The binder covers a patch of the target, a bacterial toxin 50 domain-containing protein, where arginine-bearing helices meet strands and loops that carry lysines, polar side chains and a few hydrophobic ones. The binder is an antibody Fv, and residues are numbered sequentially along each chain. All structures and binding effects here are predicted by computation, not measured in a laboratory.

Target: MAQQSKNSGLLQTIPKDFPEVSTKISQRQNRHTAGTQQLEERGSVGFVNSVSDAQKVLDAYHSGQVKILGKNGQGFPVVKFEGVTGTNVNLGVGITDQPTNVFVIKGTKKPSIVPTNPNWSQK

Starting binder: VH: QITLKESGPTLVKPTQTLTLTCTVSGFSLTSHHVNWIRQPPGKALEWLGVIWGNGKKIYNAAFMSRLTITKDNSKNQVVLTMNNMDPVDTATYYCARTDPEDNIYAFDYWGQGTLVTVSS VL: DIQMTQSPSSLSASVGDRVTITCKASQDIIDDVAWYQQKPGKAPKLLIYDADLRFTGVPDRFSGSGYGTDFTFTISSLQPEDIATYFCQQYYRNPRTFGQGTKLEIK

Predicted complex (target, then binder):
Amino acid sequence: MAQQSKNSGLLQTIPKDFPEVSTKISQRQNRHTAGTQQLEERGSVGFVNSVSDAQKVLDAYHSGQVKILGKNGQGFPVVKFEGVTGTNVNLGVGITDQPTNVFVIKGTKKPSIVPTNPNWSQK
Amino acid sequence: QITLKESGPTLVKPTQTLTLTCTVSGFSLTSHHVNWIRQPPGKALEWLGVIWGNGKKIYNAAFMSRLTITKDNSKNQVVLTMNNMDPVDTATYYCARTDPEDNIYAFDYWGQGTLVTVSS
Amino acid sequence: DIQMTQSPSSLSASVGDRVTITCKASQDIIDDVAWYQQKPGKAPKLLIYDADLRFTGVPDRFSGSGYGTDFTFTISSLQPEDIATYFCQQYYRNPRTFGQGTKLEIK
Repeated sequence: MAQQSKNSGLLQTIPKDFPEVSTKISQRQNRHTAGTQQLEERGSVGFVNSVSDAQKVLDAYHSGQVKILGKNGQGFPVVKFEGVTGTNVNLGVGITDQPTNVFVIKGTKKPSIVPTNPNWSQK
Repeated sequence: QITLKESGPTLVKPTQTLTLTCTVSGFSLTSHHVNWIRQPPGKALEWLGVIWGNGKKIYNAAFMSRLTITKDNSKNQVVLTMNNMDPVDTATYYCARTDPEDNIYAFDYWGQGTLVTVSS
Repeated sequence: DIQMTQSPSSLSASVGDRVTITCKASQDIIDDVAWYQQKPGKAPKLLIYDADLRFTGVPDRFSGSGYGTDFTFTISSLQPEDIATYFCQQYYRNPRTFGQGTKLEIK
């Protein structure tokens, strides 16, 4: 097994009051993955470049290699991970293709990785 | 703390223009979208349109020719204008928000609604 | 436009019963479905979004499931305060459209 990184300043144990999230990205990720029919049909939402990139974020979350920023209004973890850059889209506020290393881990049994505001902060 | 409240006339004569105001609190009109939905008595809800945080408007094509949605971000007000009212437009009118930042595109908070009756 | 066909139109059940309501979309909408509760004379309240995610503050007895065209809303143990009309809504494409609703009564 690969050793966990120690004392990096980014290593964090998942807090006990956070949801128990499955370790494998679900097919719901296609809603937020470049080049998929699901993203194309939904339109104007944030996305990652591949399911593999989403899996890297989720793996990093479970291995303590993300910076945990908090939980969003729905209780989903919000994390920063420098190993993946996604695209934030929020057309309502004029954001069409904003690069971000900040992600929402949406769901529990069927998780997906949704890019969000790179300046996200706990409210 | 998040609230929306519709206000305006409750009785309108046929052919008149309806103007309803949605006053919001607890969130910014620059970061959230506000929708108008109506419910005729005993019938399903009908989506009328939306105004986005950046001011873009999208209307249901069925109402598009007589519908205008505007807002004043500083007054926390979203205004629905609907021309040429007819008795079939009698309904409870709601405003409701969507939260694009948290990727909630359902209507997460609704106003209490206001019944508008269109009759002679 | 995407039609949402909801069933049953009305339902009577006892406190503690498991209640199930279904909604069928006229085309594939993935999981862009919400479920709302509306009590008489009151505004709708969001219970479930994205087919199976509970909105914040919603009790655990409310749940949703489905993908594609067939969606289910469940109350695991009916409570007296759950008397209401429940309806589904799609937000996959504009115009947003709603089911006709299910009126739930307590025996």

At the start, light-chain D31, D32, D50 and D52 form salt bridges, pairings of opposite charges, with the target's R28, R31, R42, K106 and K110. Heavy-chain I104 and light-chain Y49, F55 and T56 gather around target Q74, while heavy-chain W52 and N54 meet the target loop at L91 and G92. Each candidate is built on the best design so far, the template, and compared with it.

After heavy-chain N103->D and Y105->F and light-chain D31->E, predicted affinity for the target is higher. In CDR-H3, the asparagine only grazes the target, whereas the aspartate pairs with target R42 and K106 and hydrogen-bonds to H32. The phenylalanine rests against target R42 and V45, where the tyrosine has no lasting contact. In CDR-L1, the glutamate keeps target R28 but trades R31 for K110. The new charge is a plausible source of the gain, though nothing is isolated. All three substitutions enter the template.

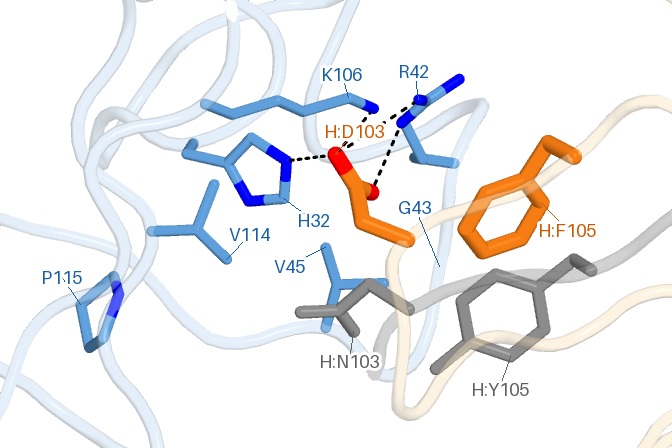
Heavy-chain N103->D and Y105->F near target H32, R42, V45 and K106, with old side chains gray, new ones orange and target residues blue. Each close-up shows one of several predicted models, with close polar atoms joined by dashes; a bond that most other predictions lack is treated as absent in the text.

When you put heavy-chain S31->E and D103->G into the binder, predicted affinity falls. Glycine keeps a backbone hydrogen bond to target K106 but has no side chain for the salt bridges or for target H32, which probably explains the loss. The CDR-H1 glutamate, like the serine before it, only brushes the target. The template stands.

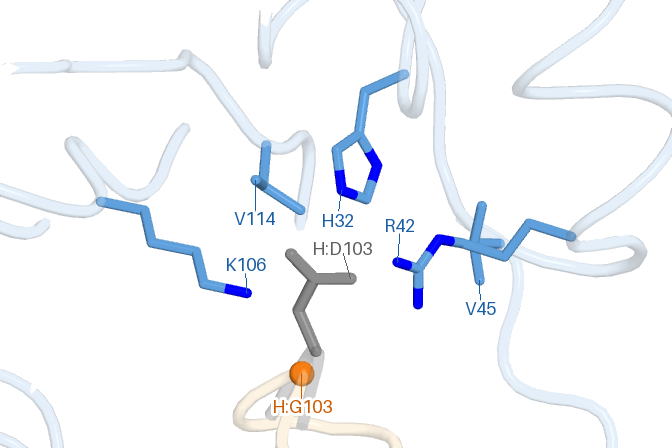
Heavy-chain D103->G near target H32, R42 and K106.

It would seem that heavy-chain H33->T with light-chain Y49->Q leaves modelled affinity lower. The framework tyrosine hydrogen-bonds to target Q74, which the shorter glutamine hardly reaches. In CDR-H1, threonine gives up a faint contact with target L91, and elsewhere light-chain E31 loses target K110. Neither substitution is kept.

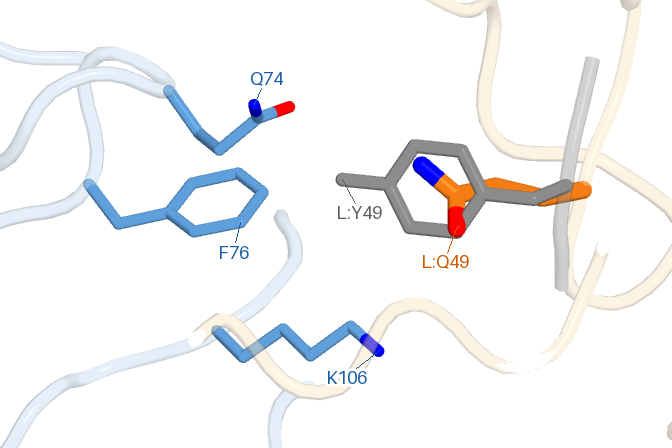
Light-chain Y49->Q beside target Q74, F76 and K106.

After heavy-chain W52->Y and light-chain L53->N and Y92->R, computed affinity is lower. The CDR-L3 arginine gains a salt bridge to target E41, but in CDR-L2 the polar asparagine loses leucine's packing against target F76 and K106. The CDR-H2 change removes only glancing contacts. Lost packing may outweigh the new charge pair, and the template stays.

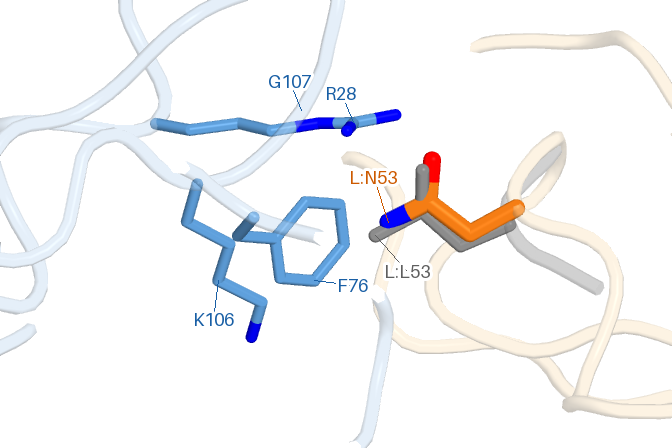
Light-chain L53->N beside target R28, F76 and K106.

When you introduce heavy-chain P100->H and D103->Q with light-chain D52->S, predicted affinity falls sharply. Two negative charges disappear: glutamine forfeits the salt bridges to target R42 and K106, and serine the one to target R28. Neither the proline nor the histidine holds a contact with the target, so the missing charges are the likelier cause. The candidate is dropped.

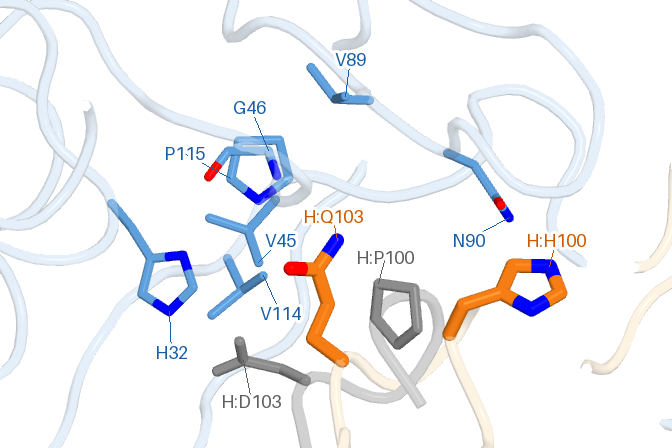
Heavy-chain D103->Q and P100->H with target H32, V45, N90 and V114.

Light-chain R93->K appears to leave predicted affinity higher. This CDR-L3 arginine skims target Q37 and E41, and the lysine, equally positive, skims only E41. The gain belongs to this lone substitution, although the contacts do not explain it. It joins the template.

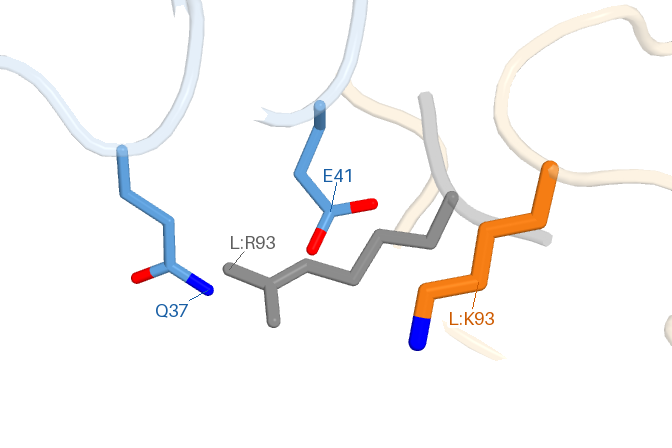
Light-chain R93->K near target Q37 and E41.

After light-chain Y49->F and D50->R, expected affinity is far lower. The binder can no longer be placed reliably, so its new contacts are unknown. In the template, the CDR-L2 aspartate pairs with target R31 and K106, which would presumably repel an arginine. The tyrosine makes only light contacts here, and the cost of removing its hydroxyl cannot be separated. Both substitutions are discarded.

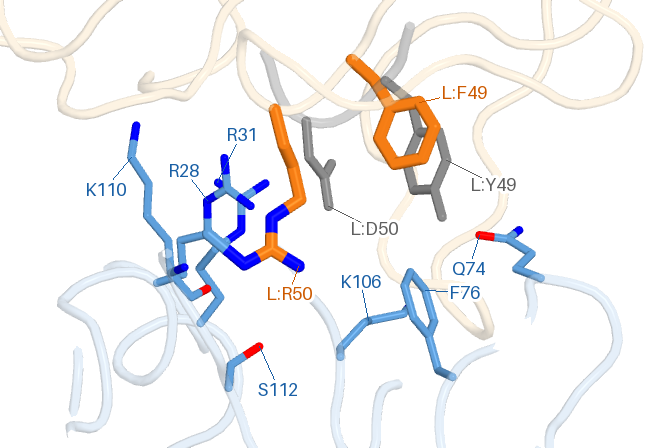
Light-chain D50->R and Y49->F with target R28, R31, Q74 and K106.

When you put in heavy-chain D102->L and light-chain E31->D, modelled affinity rises. The CDR-H3 leucine settles against target N72, which the aspartate it replaces scarcely meets. The restored light-chain D31 gives up target K110 but still pairs with R28 and R31, and light-chain T56 gains a hydrogen bond to the backbone of target G73. Closer packing may be what helps, and both substitutions are carried forward.

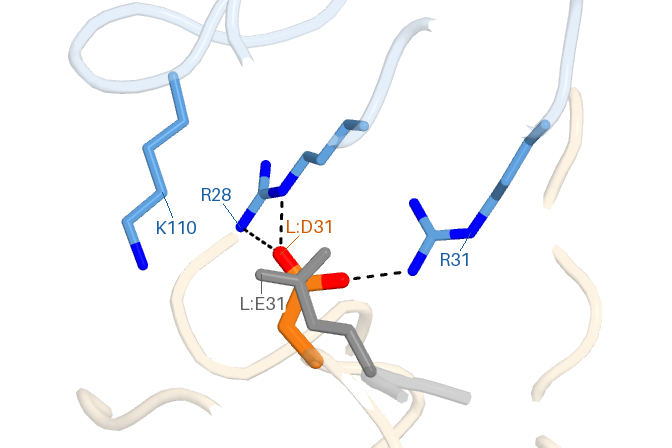
Light-chain E31->D among target R28, R31 and K110.

It would seem that heavy-chain W52->L with light-chain D52->E and Y91->R leaves predicted affinity much lower. The leucine is marginal to the interface, as the template's tryptophan is, and the glutamate keeps target R28 while adding K110. The CDR-L3 arginine, however, puts positive charge close to target R42, which also loses its packing with heavy-chain F105. Repulsion is the likely culprit, and the template is unchanged.

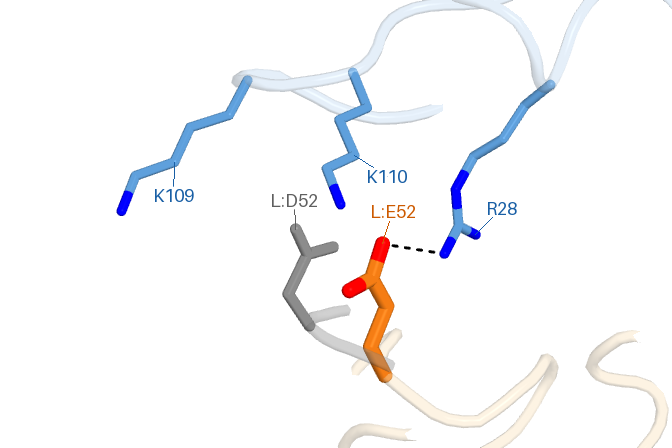
Light-chain D52->E near target R28, K109 and K110.

After heavy-chain S31->E and H33->E, computed affinity is higher. Neither CDR-H1 position makes more than a passing contact, before or after. Heavy-chain D103 gains packing against target V114 but loses its salt bridge to target R42. The contacts offer no clear explanation, though added negative charge may favor this basic surface from a distance. Both glutamates enter the template.

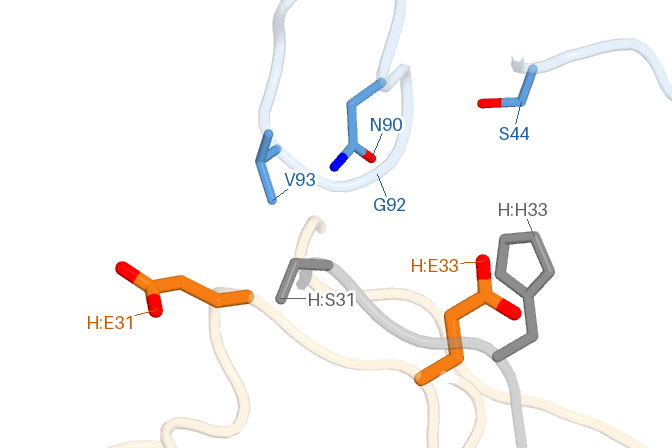
Heavy-chain S31->E and H33->E with target S44, N90, G92 and V93.

When you add heavy-chain G53->N and I104->Y, predicted affinity falls steeply. Locally both look useful: the CDR-H2 asparagine meets target G92 more closely than glycine does, and the tyrosine adds a hydrogen bond to the existing packing against target Q74. Yet heavy-chain E101, L102 and F105 lose their contacts with target T116, N72 and V45, respectively. The extra bulk may be displacing CDR-H3. Neither substitution stays.

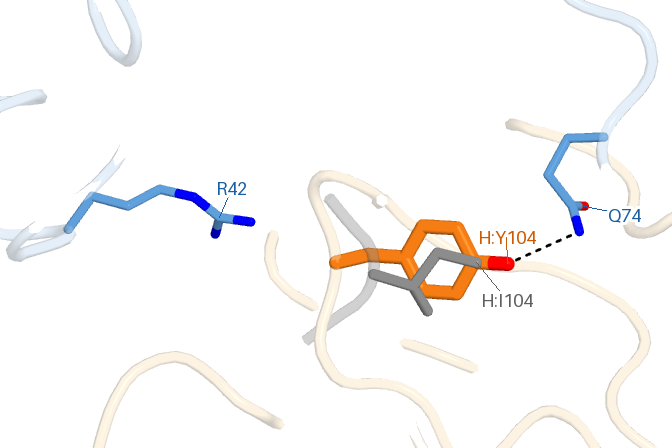
Heavy-chain I104->Y beside target R42 and Q74.

Light-chain D50->A with D52->K seems to leave expected affinity far lower. The template's aspartates pair with target K106 and R28, and this candidate removes one charge and reverses the other. No trustworthy bound arrangement emerges, so lost attraction and added repulsion remain an inference. The template holds.

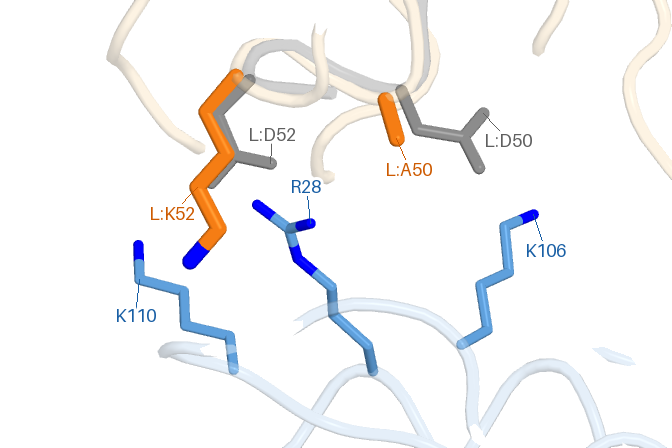
Light-chain D50->A and D52->K, laid onto the template's pose, with target R28, K106 and K110.

After light-chain I30->L and D52->T, modelled affinity is lower. In CDR-L1, leucine keeps isoleucine's contact with target Q38 but not with R31. Threonine offers target R28 a hydrogen bond in place of a salt bridge, perhaps a poor exchange against a charged partner. The pair is set aside.

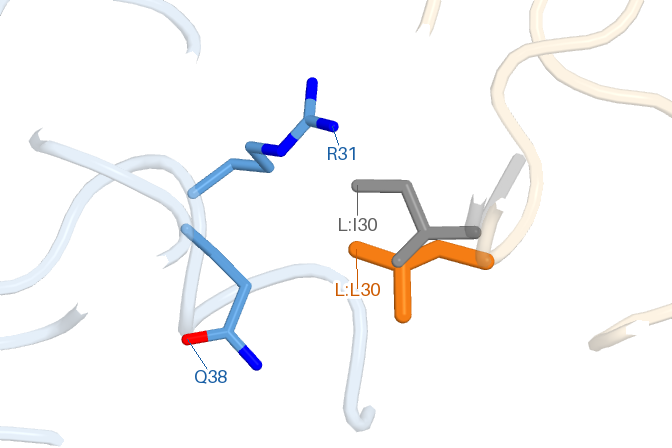
Light-chain I30->L beside target R31 and Q38.

When you combine heavy-chain F105->Y with light-chain I30->L, predicted affinity roughly holds. Tyrosine lies against target R42 and V45 just as phenylalanine does, suggesting that the ring matters more than the hydroxyl in this template. The leucine again keeps only target Q38. The template is retained.

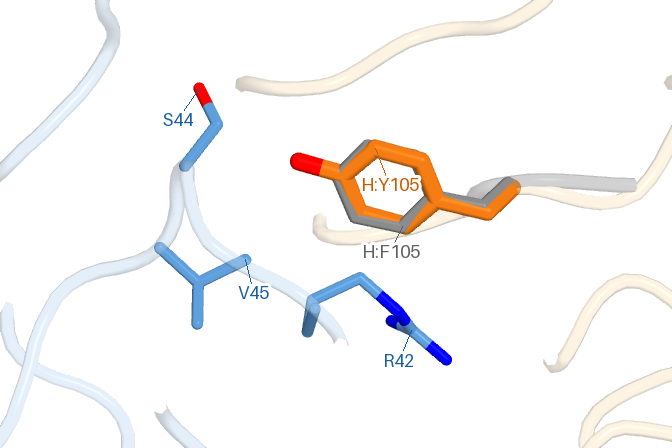
Heavy-chain F105->Y near target R42, S44 and V45.

It would seem that heavy-chain L102->D, D103->N and F105->W leave computed affinity lower. Tryptophan preserves the packing against target R42 and V45, but the two returns to starting residues loosen the contact with target N72 and remove the bonds to H32 and K106. Asparagine is nearly aspartate's shape without its charge, which again points to charge at heavy-chain position 103. None is adopted.

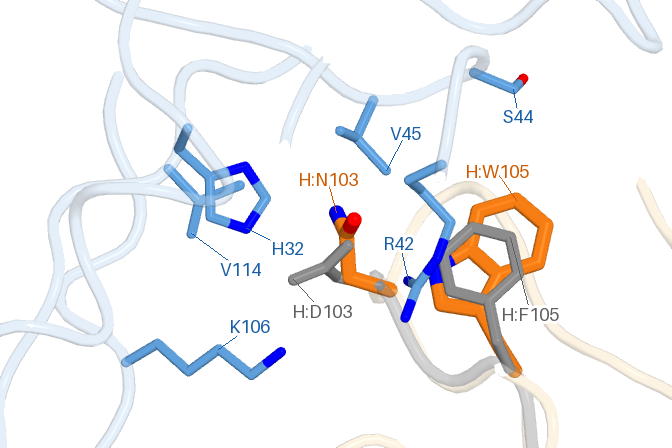
Heavy-chain D103->N and F105->W with target H32, R42, V45 and K106.

After heavy-chain T30->S and light-chain D32->M and D50->A, predicted affinity is lower. Methionine lies along target R31 and R42 but cannot form their salt bridges, and alanine loses the bridge to target K106 while making a backbone hydrogen bond to R28. The CDR-H1 serine remains peripheral. Heavy-chain D103 picks up a salt bridge to target R31, apparently too little to compensate, and the template stays.

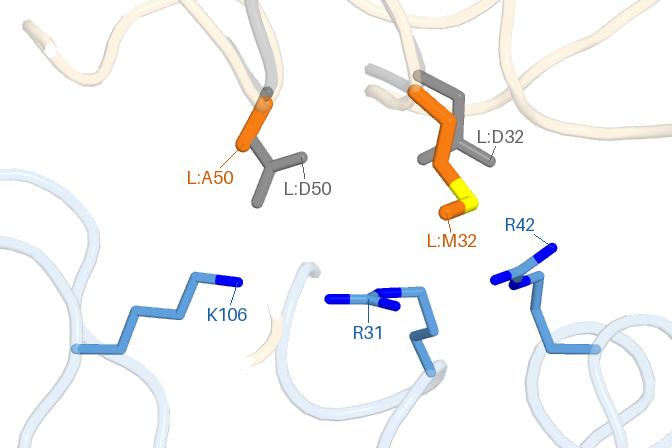
Light-chain D32->M and D50->A among target R31, R42 and K106.

When you put light-chain I30->L in alone, modelled affinity stays about level, and the template keeps its isoleucine. Leucine retains target Q38, and losing the contact with R31 seems to cost little. This suggests that light-chain D52->T is responsible for the drop when the two come together.

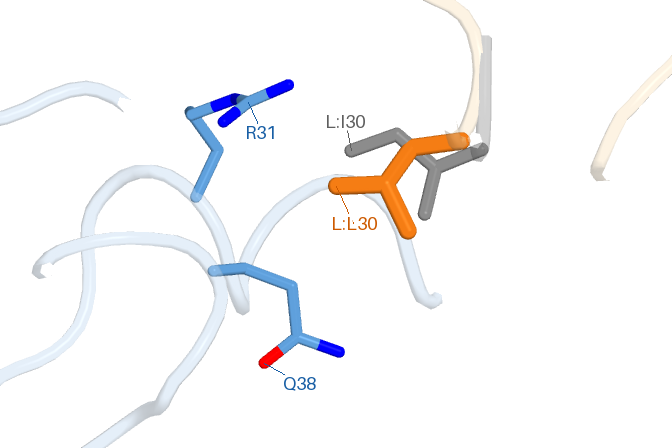
Light-chain I30->L with target R31 and Q38.

The best design overall is the template that emerges from heavy-chain S31->E and H33->E. It also carries heavy-chain D102->L, N103->D and Y105->F and light-chain R93->K, with light-chain D31 back as it began. Its predicted affinity is far higher than the starting binder's, and its interface is modelled with confidence.

Final binder: VH: QITLKESGPTLVKPTQTLTLTCTVSGFSLTEHEVNWIRQPPGKALEWLGVIWGNGKKIYNAAFMSRLTITKDNSKNQVVLTMNNMDPVDTATYYCARTDPELDIFAFDYWGQGTLVTVSS VL: DIQMTQSPSSLSASVGDRVTITCKASQDIIDDVAWYQQKPGKAPKLLIYDADLRFTGVPDRFSGSGYGTDFTFTISSLQPEDIATYFCQQYYKNPRTFGQGTKLEIK

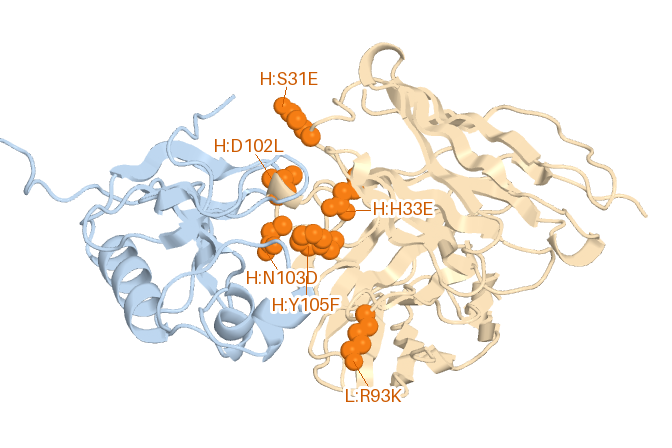
The whole final complex, with the target pale blue, the binder pale orange and side chains that differ from the start as orange spheres.

The predictions favor, above all, acidic side chains facing the target's R28, R31, R42 and K106. Aspartates at light-chain positions 31, 32, 50 and 52 and heavy-chain position 103 supply them. Around these charges, the favored design packs heavy-chain L102 against target N72, an aromatic ring at heavy-chain position 105 against target R42 and V45, light-chain L53 against target F76 and K106, and heavy-chain I104 and light-chain Y49 against target Q74. Heavy-chain W52 and N54 hold the target loop at L91 and G92. Light-chain K93 and the pairing of heavy-chain E31 and E33 are also favored, for reasons the contacts leave open.

Most substitutions come in groups, so the warnings are inferences. The predictions argue against neutralizing the interface aspartates, against positive charge at light-chain positions 50, 52 and 91, against smaller or more polar replacements for light-chain Y49 and L53, and against adding bulk at heavy-chain positions 53 and 104 together.